# Fitting a minibinder to the strands of a BatD family protein

An exposed patch of β-sheet poses an awkward chemical problem. A partner has to cover greasy side chains while satisfying any backbone groups and charges that it takes out of water. The site on this target, a BatD family protein from Flavobacteriaceae, mixed all three.

Target sequence: MFSKFIAFFLITLSSSVFQTDADNKFLESVHLVAEVSNTNPKKGEAITVVYKLYVSHDVGISGWEELKEPTYAKFDSENIEFETVKVENDNYKGKPYRYVIFRKTNLIPTDVGSLQIEPLQLKVTADLPSKEKNDFGMSVLKSYTKTLQTNTVTINVKS

Starting binder, 63 residues: MEERLEEIRRALLEYYRRKGLEAKVQFYRDPEYDQWVVVVLVRRRTRGGLRWTILIFPIPYIQ

In silico complex, binder last:
Amino acid sequence: MFSKFIAFFLITLSSSVFQTDADNKFLESVHLVAEVSNTNPKKGEAITVVYKLYVSHDVGISGWEELKEPTYAKFDSENIEFETVKVENDNYKGKPYRYVIFRKTNLIPTDVGSLQIEPLQLKVTADLPSKEKNDFGMSVLKSYTKTLQTNTVTINVKS
Amino acid sequence: MEERLEEIRRALLEYYRRKGLEAKVQFYRDPEYDQWVVVVLVRRRTRGGLRWTILIFPIPYIQ
Repeated sequence: MFSKFIAFFLITLSSSVFQTDADNKFLESVHLVAEVSNTNPKKGEAITVVYKLYVSHDVGISGWEELKEPTYAKFDSENIEFETVKVENDNYKGKPYRYVIFRKTNLIPTDVGSLQIEPLQLKVTADLPSKEKNDFGMSVLKSYTKTLQTNTVTINVKS
Repeated sequence: MEERLEEIRRALLEYYRRKGLEAKVQFYRDPEYDQWVVVVLVRRRTRGGLRWTILIFPIPYIQ
């Protein structure tokens, strides 16, 4: 009888592990990626940066807010507007996701040498499946919000 | 299914209209996973100007 009480107390301490599991699921399920058309342009040669949001097929994206936009130092920049987005399926690091391109930017380097494109930072809200069930036995979805950023991109500009 | 998708579209557009936000709703049929995906584009002001933010909801999530 006491051993089950102690086990219940230890299970309560393990409740913080469920928060860690949700964090892991979030970080495995949502990725921000920056890709460039050419990492070795000449000075004055236009390149395109494409920003992709990858999301697992069992996860929804219910919100996001841009926290930090790259300044594109040593580039002239022009955002490319689009009216619709395509949803694609693709593998990312060996695992399947859906993705959308949510931002495109044309860049023209104004300097030579090794230039960097700063990460884009977003506050993303994702809806993750939980182990909790409603009265009908269906999984309760729970919203989590995390700050994510893209990879840094290095551009080697030639003269 | 078209009737249900249009109900979802109307509800989403009304929700964002009440918030004073411009929104567009797209539906994508994913044959590989045999599901519908709702995409909502919400116009928001950022430091770099007006941009679309993107929400993604698989239909089993919404049903």

Every structure and outcome here came from computational prediction, with nothing measured at the bench. Each design was made from the current lead and compared with it.

## Around target W64 and the neighboring strands

The first design changed T to M at position 53, in the binder's third strand, where T had rested against target W64. This was computed to be favorable, and it became the current lead. M kept that contact, and its longer side chain may have covered the indole ring better.

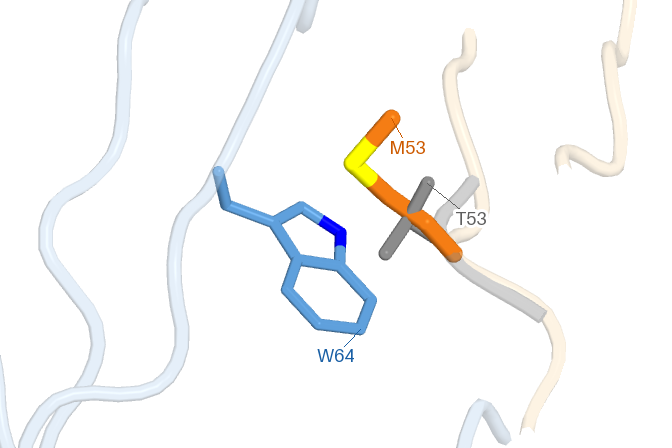
T to M at position 53 beside target W64, with the old side chain gray, the new one orange and target residues blue. Dashes in these pictures mark polar contacts in a single prediction; the text follows the consensus of the predictions, so the two can differ.

Next came R to M at position 44, in the second strand, where R had only grazed target W64. The mutation was computed to be neutral and was dropped. M found no lasting contact, suggesting that the position contributed little.

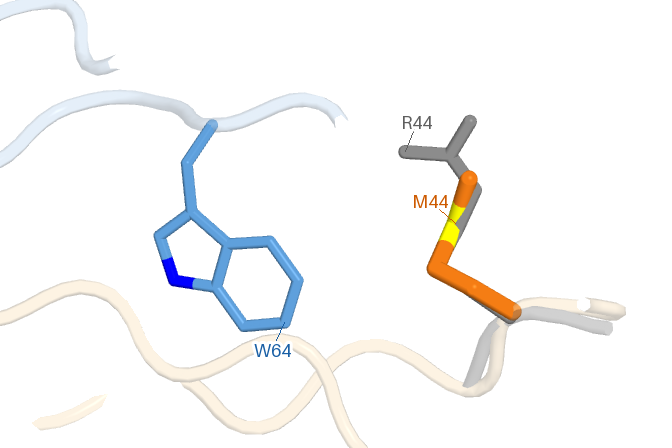
R to M at position 44, with target W64.

P to Y at position 58 replaced a third-strand residue that had brushed target H57, V59 and G60. The computed effect was negligible, so P stayed. Y lay against target D58 and V59 and hydrogen-bonded to the D58 backbone, but binder L55 lost target I61, perhaps offsetting the gain.

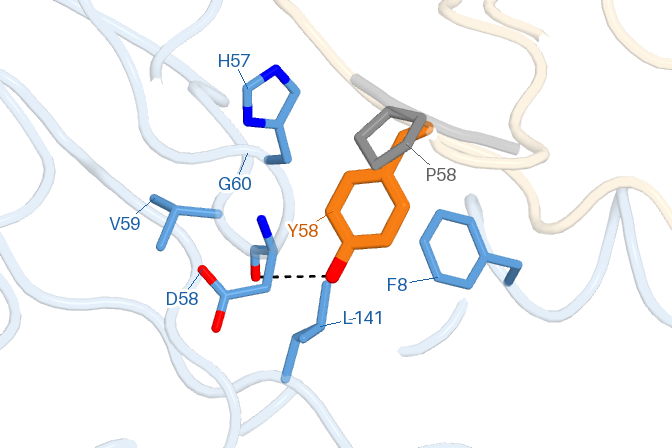
P to Y at position 58, near target H57, D58, V59 and G60.

One design paired D to Q at position 30 with I to M at position 54. D, in the first strand, had hydrogen-bonded to target N89 and formed a salt bridge with R98. I, in the third, had contacted target V85 and F102 and made a backbone hydrogen bond to W64. The pair was computed to be unfavorable and was discarded. Q hydrogen-bonded to both of D's partners but lacked the charge, while M added packing against target W64 and F82 but lost the backbone bond. Either loss could have been responsible.

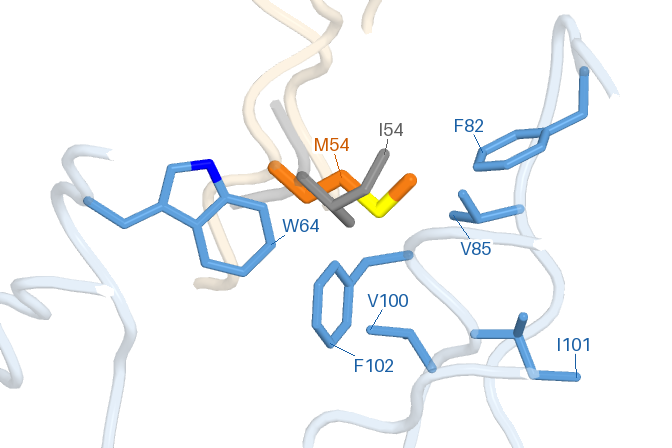
I to M at position 54, among target W64, F82, V85 and F102.

## Target V85, V87 and the area beside W64

Y to M at position 28 came with L to I at position 41. These first- and second-strand residues had covered target V87 and V85, respectively. Together they were computed to be neutral, leaving the current lead in place. Both contacts survived and M also reached target E88, but the binder shifted, apparently trading some contacts for comparable ones.

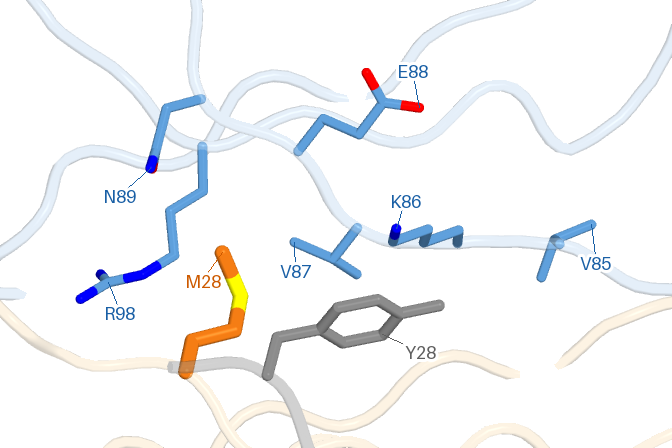
Y to M at position 28, near target V87 and E88.

Another design combined Y to N at position 28, again over target V87, with T to F at position 46, a loop residue that had skimmed target E66 and E69. The result was computed to be favorable, and both mutations were carried forward. N still touched V87, while F settled against target W64, E65 and E66. The added aromatic packing was a plausible cause, although neither mutation was tested alone.

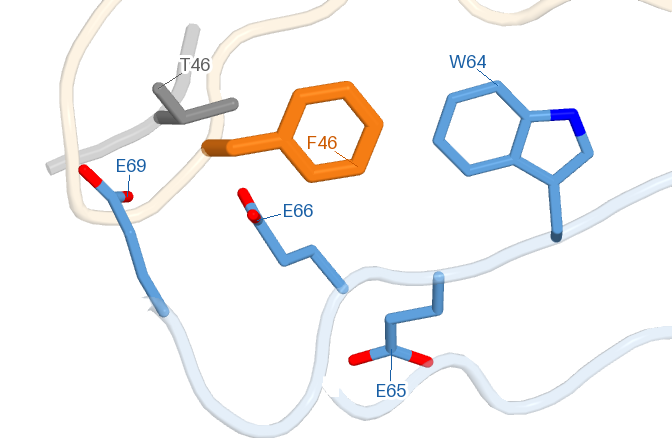
T to F at position 46, with target W64, E65, E66 and E69.

M to E at position 53 altered a residue then lying on target G63 and W64. Computed to be favorable, this design took over as the current lead. E kept the W64 packing and added a hydrogen bond to its backbone, while binder F46 and R51 picked up target L67. E probably suited the spot by offering both a carbon stem for the ring and a polar tip for the backbone.

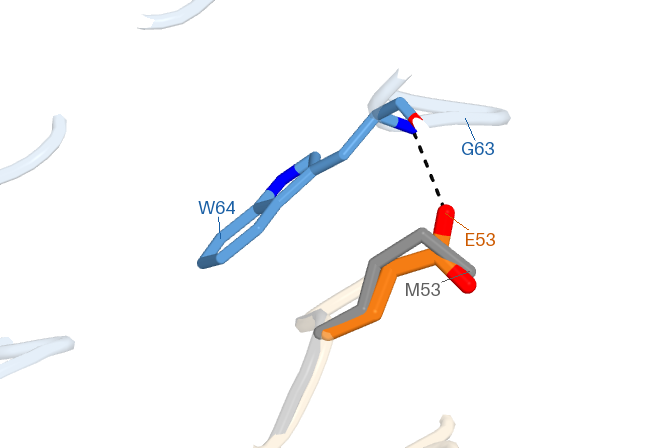
M to E at position 53, beside target G63 and W64.

## The hydrophobic center and its surroundings

Y to W at position 16, a helix residue with no persistent target contact, was tried with I to V at position 54. That I had contacted target W64, V85 and F102 and made the backbone bond to W64. The combination was computed to be neutral and was not kept. W stayed off the interface, and V preserved those contacts.

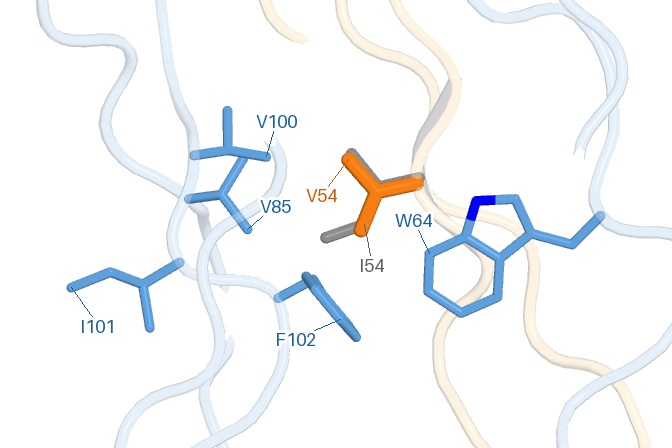
I to V at position 54, among target W64, V85 and F102.

I to V at position 54 was also tested alone, starting from the same contacts. It too was computed to be neutral, so I remained. V reproduced the packing and backbone bond, suggesting that one carbon was dispensable in this β-branched side chain.

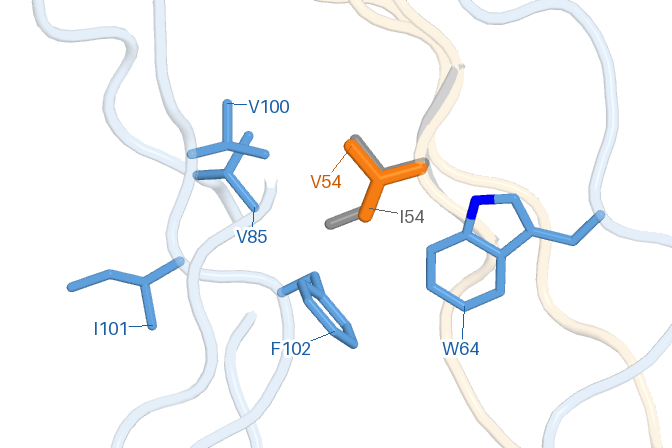
The single mutation I to V at position 54, with target W64, V85 and F102.

A to S at position 23 involved a first-strand residue that made no regular contact with the target. It brought no computed change and was set aside. S did not engage the target either, and the loss of contacts elsewhere, to target T84 and F82, seemed to cost little.

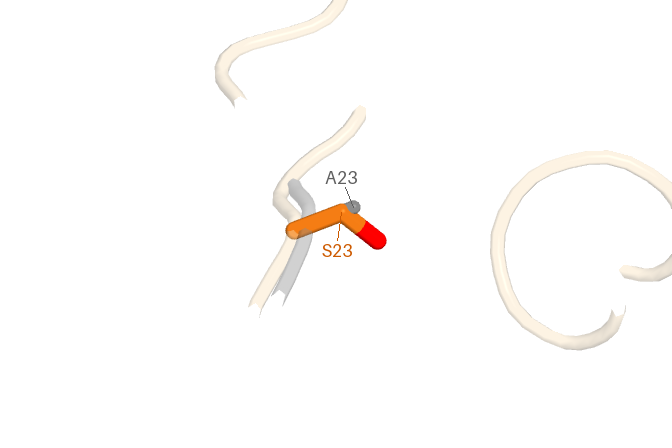
A to S at position 23, with no target residue close enough to draw.

L to P at position 50 accompanied E to M at position 53. L, in the third strand, had lacked a stable partner, whereas E had packed against target W64 and bonded to its backbone. This design was computed to be unfavorable and went no further. P scarcely reached target E81, M lost the hydrogen bond, and binder F46 and R51 let go of target L67. That agreed with the earlier preference for E, though proline may also have disturbed the strand.

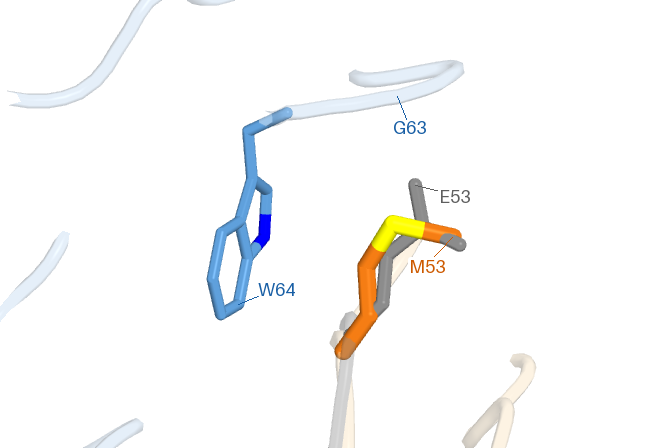
E to M at position 53, beside target G63 and W64.

I to L at position 56 changed a third-strand residue that had touched target I61 and V100 and paired backbone to backbone with I61. The swap was computed to be neutral and was not adopted. L lost V100 but retained both interactions with I61, which may have mattered more.

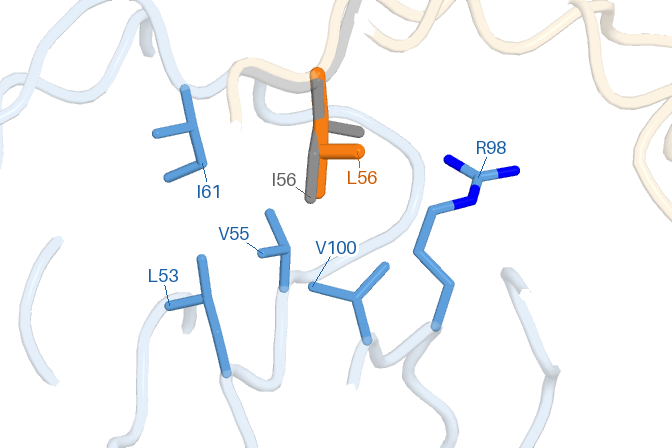
I to L at position 56, near target I61 and V100.

## Polar contacts and strand packing

K to R at position 24 replaced a first-strand residue that had made a salt bridge and a hydrogen bond with target E83. The computed outcome was essentially unchanged, and K was retained. R merely leaned on E83, so those bonds were probably not critical.

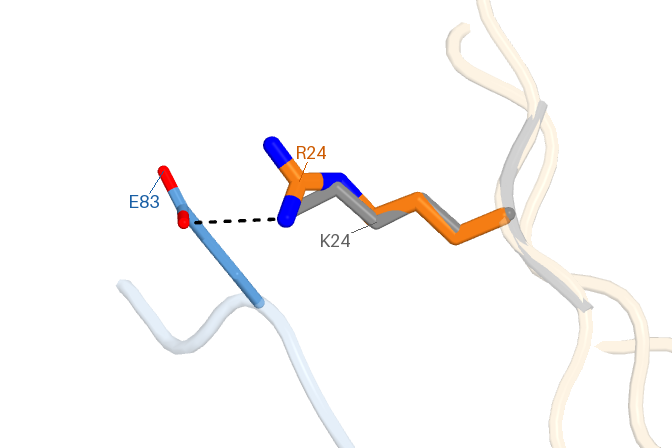
K to R at position 24, with target E83.

R to Q at position 47, a loop residue in faint contact with target L67, was joined by I to H at position 54, the position nestled among target W64, V85 and F102. The design was computed to be strongly unfavorable and was rejected. No reliable binding arrangement emerged, so new contacts could not be assigned. Placing a polar ring in that greasy cluster was the likelier problem, but the mutations were not separated.

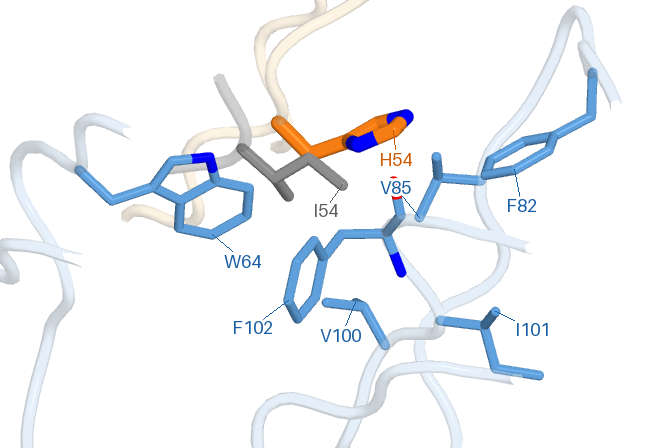
I to H at position 54, among target W64, F82, V85 and F102.

Q to L at position 26 removed a first-strand side chain that had rested on target T84 and hydrogen-bonded to the V85 backbone. This was computed to be neutral, and the current lead stood. L hardly met either residue, implying that those contacts were expendable.

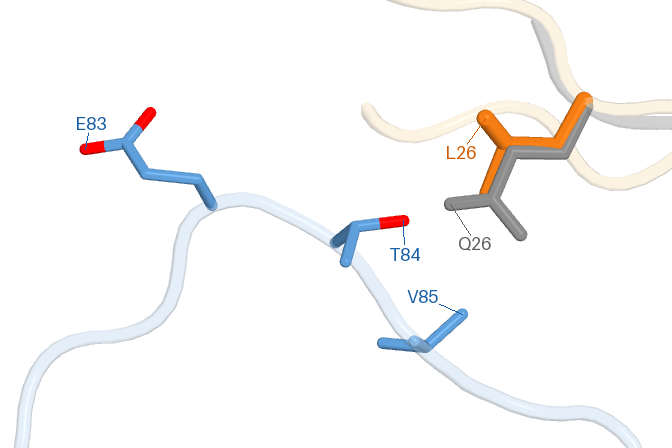
Q to L at position 26, near target T84 and V85.

Q to Y at position 35 changed a second-strand residue that had hydrogen-bonded to target R98 and the H57 backbone. The effect was computed to be strongly unfavorable, so Q stayed. Y held no consistent target contact. Presumably its rigid ring could not replace an amide able to both donate and accept hydrogen bonds there.

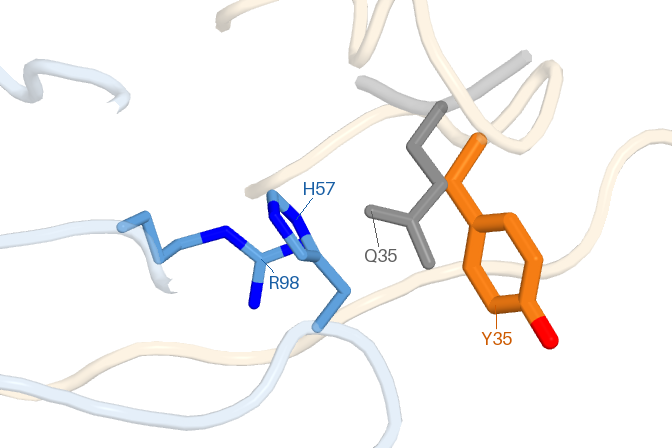
Q to Y at position 35, with target H57 and R98.

R to S at position 43 was combined with L to I at position 55. R, in the second strand, had formed a salt bridge with target E81, and L, in the third, had spanned target I61, S62 and G63. Their joint effect was computed to be strongly unfavorable, and neither was kept. S lost touch with the target, and I reached only S62. Binder F46 also lost its packing, and binder Q35 its bond to target H57. The missing charge, the altered branching or both could have loosened the interface.

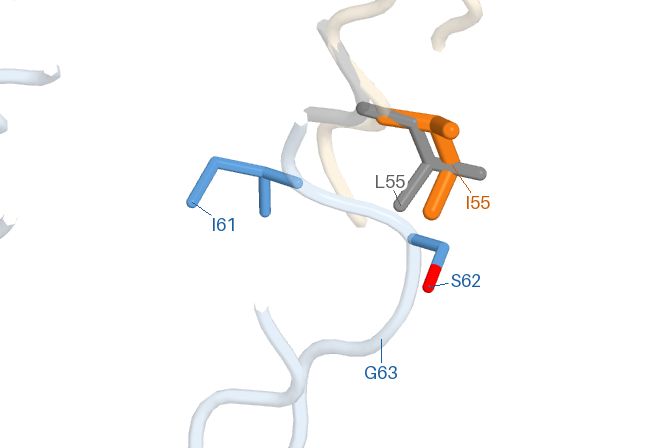
L to I at position 55, with target I61, S62 and G63.

## What this target asked of a binder

The best design carried Y to N at position 28, T to F at position 46 and T to E at position 53. It was computed to be far more favorable than the start, with a confidently predicted interface.

Final binder: MEERLEEIRRALLEYYRRKGLEAKVQFNRDPEYDQWVVVVLVRRRFRGGLRWEILIFPIPYIQ

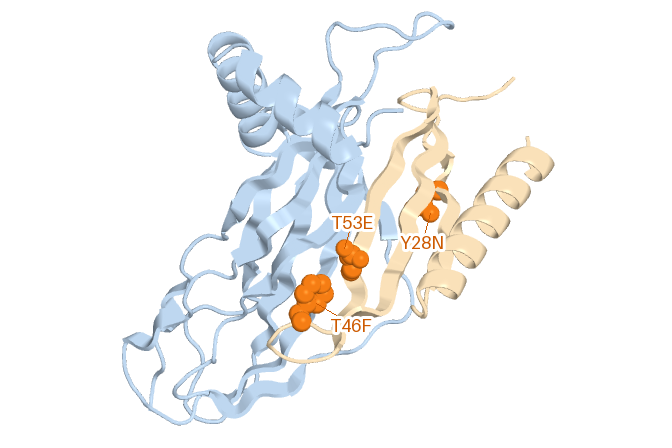
The final complex, with the target pale blue, the binder pale orange and side chains that differ from the start as orange spheres.

The predictions favored a binder strand bonded to the target backbone at I61 and W64 and lined with aliphatic side chains: I or V at position 54, L at 55, and I or L at 56. Beside target W64, they preferred E at position 53 over M, and M over T. F at position 46 added aromatic cover there, though its gain came together with N at 28.

Among the binder's polar residues, the predictions most clearly favored keeping Q35 against target H57 and R98. They also supported, through paired mutations only, keeping binder D30 opposite target R98 and binder R43 opposite target E81. Positions 24, 26, 44 and 58 tolerated the replacements tried. The predictions argued against Y at position 35 and, less certainly, against H or M at 54, P at 50 and I at 55.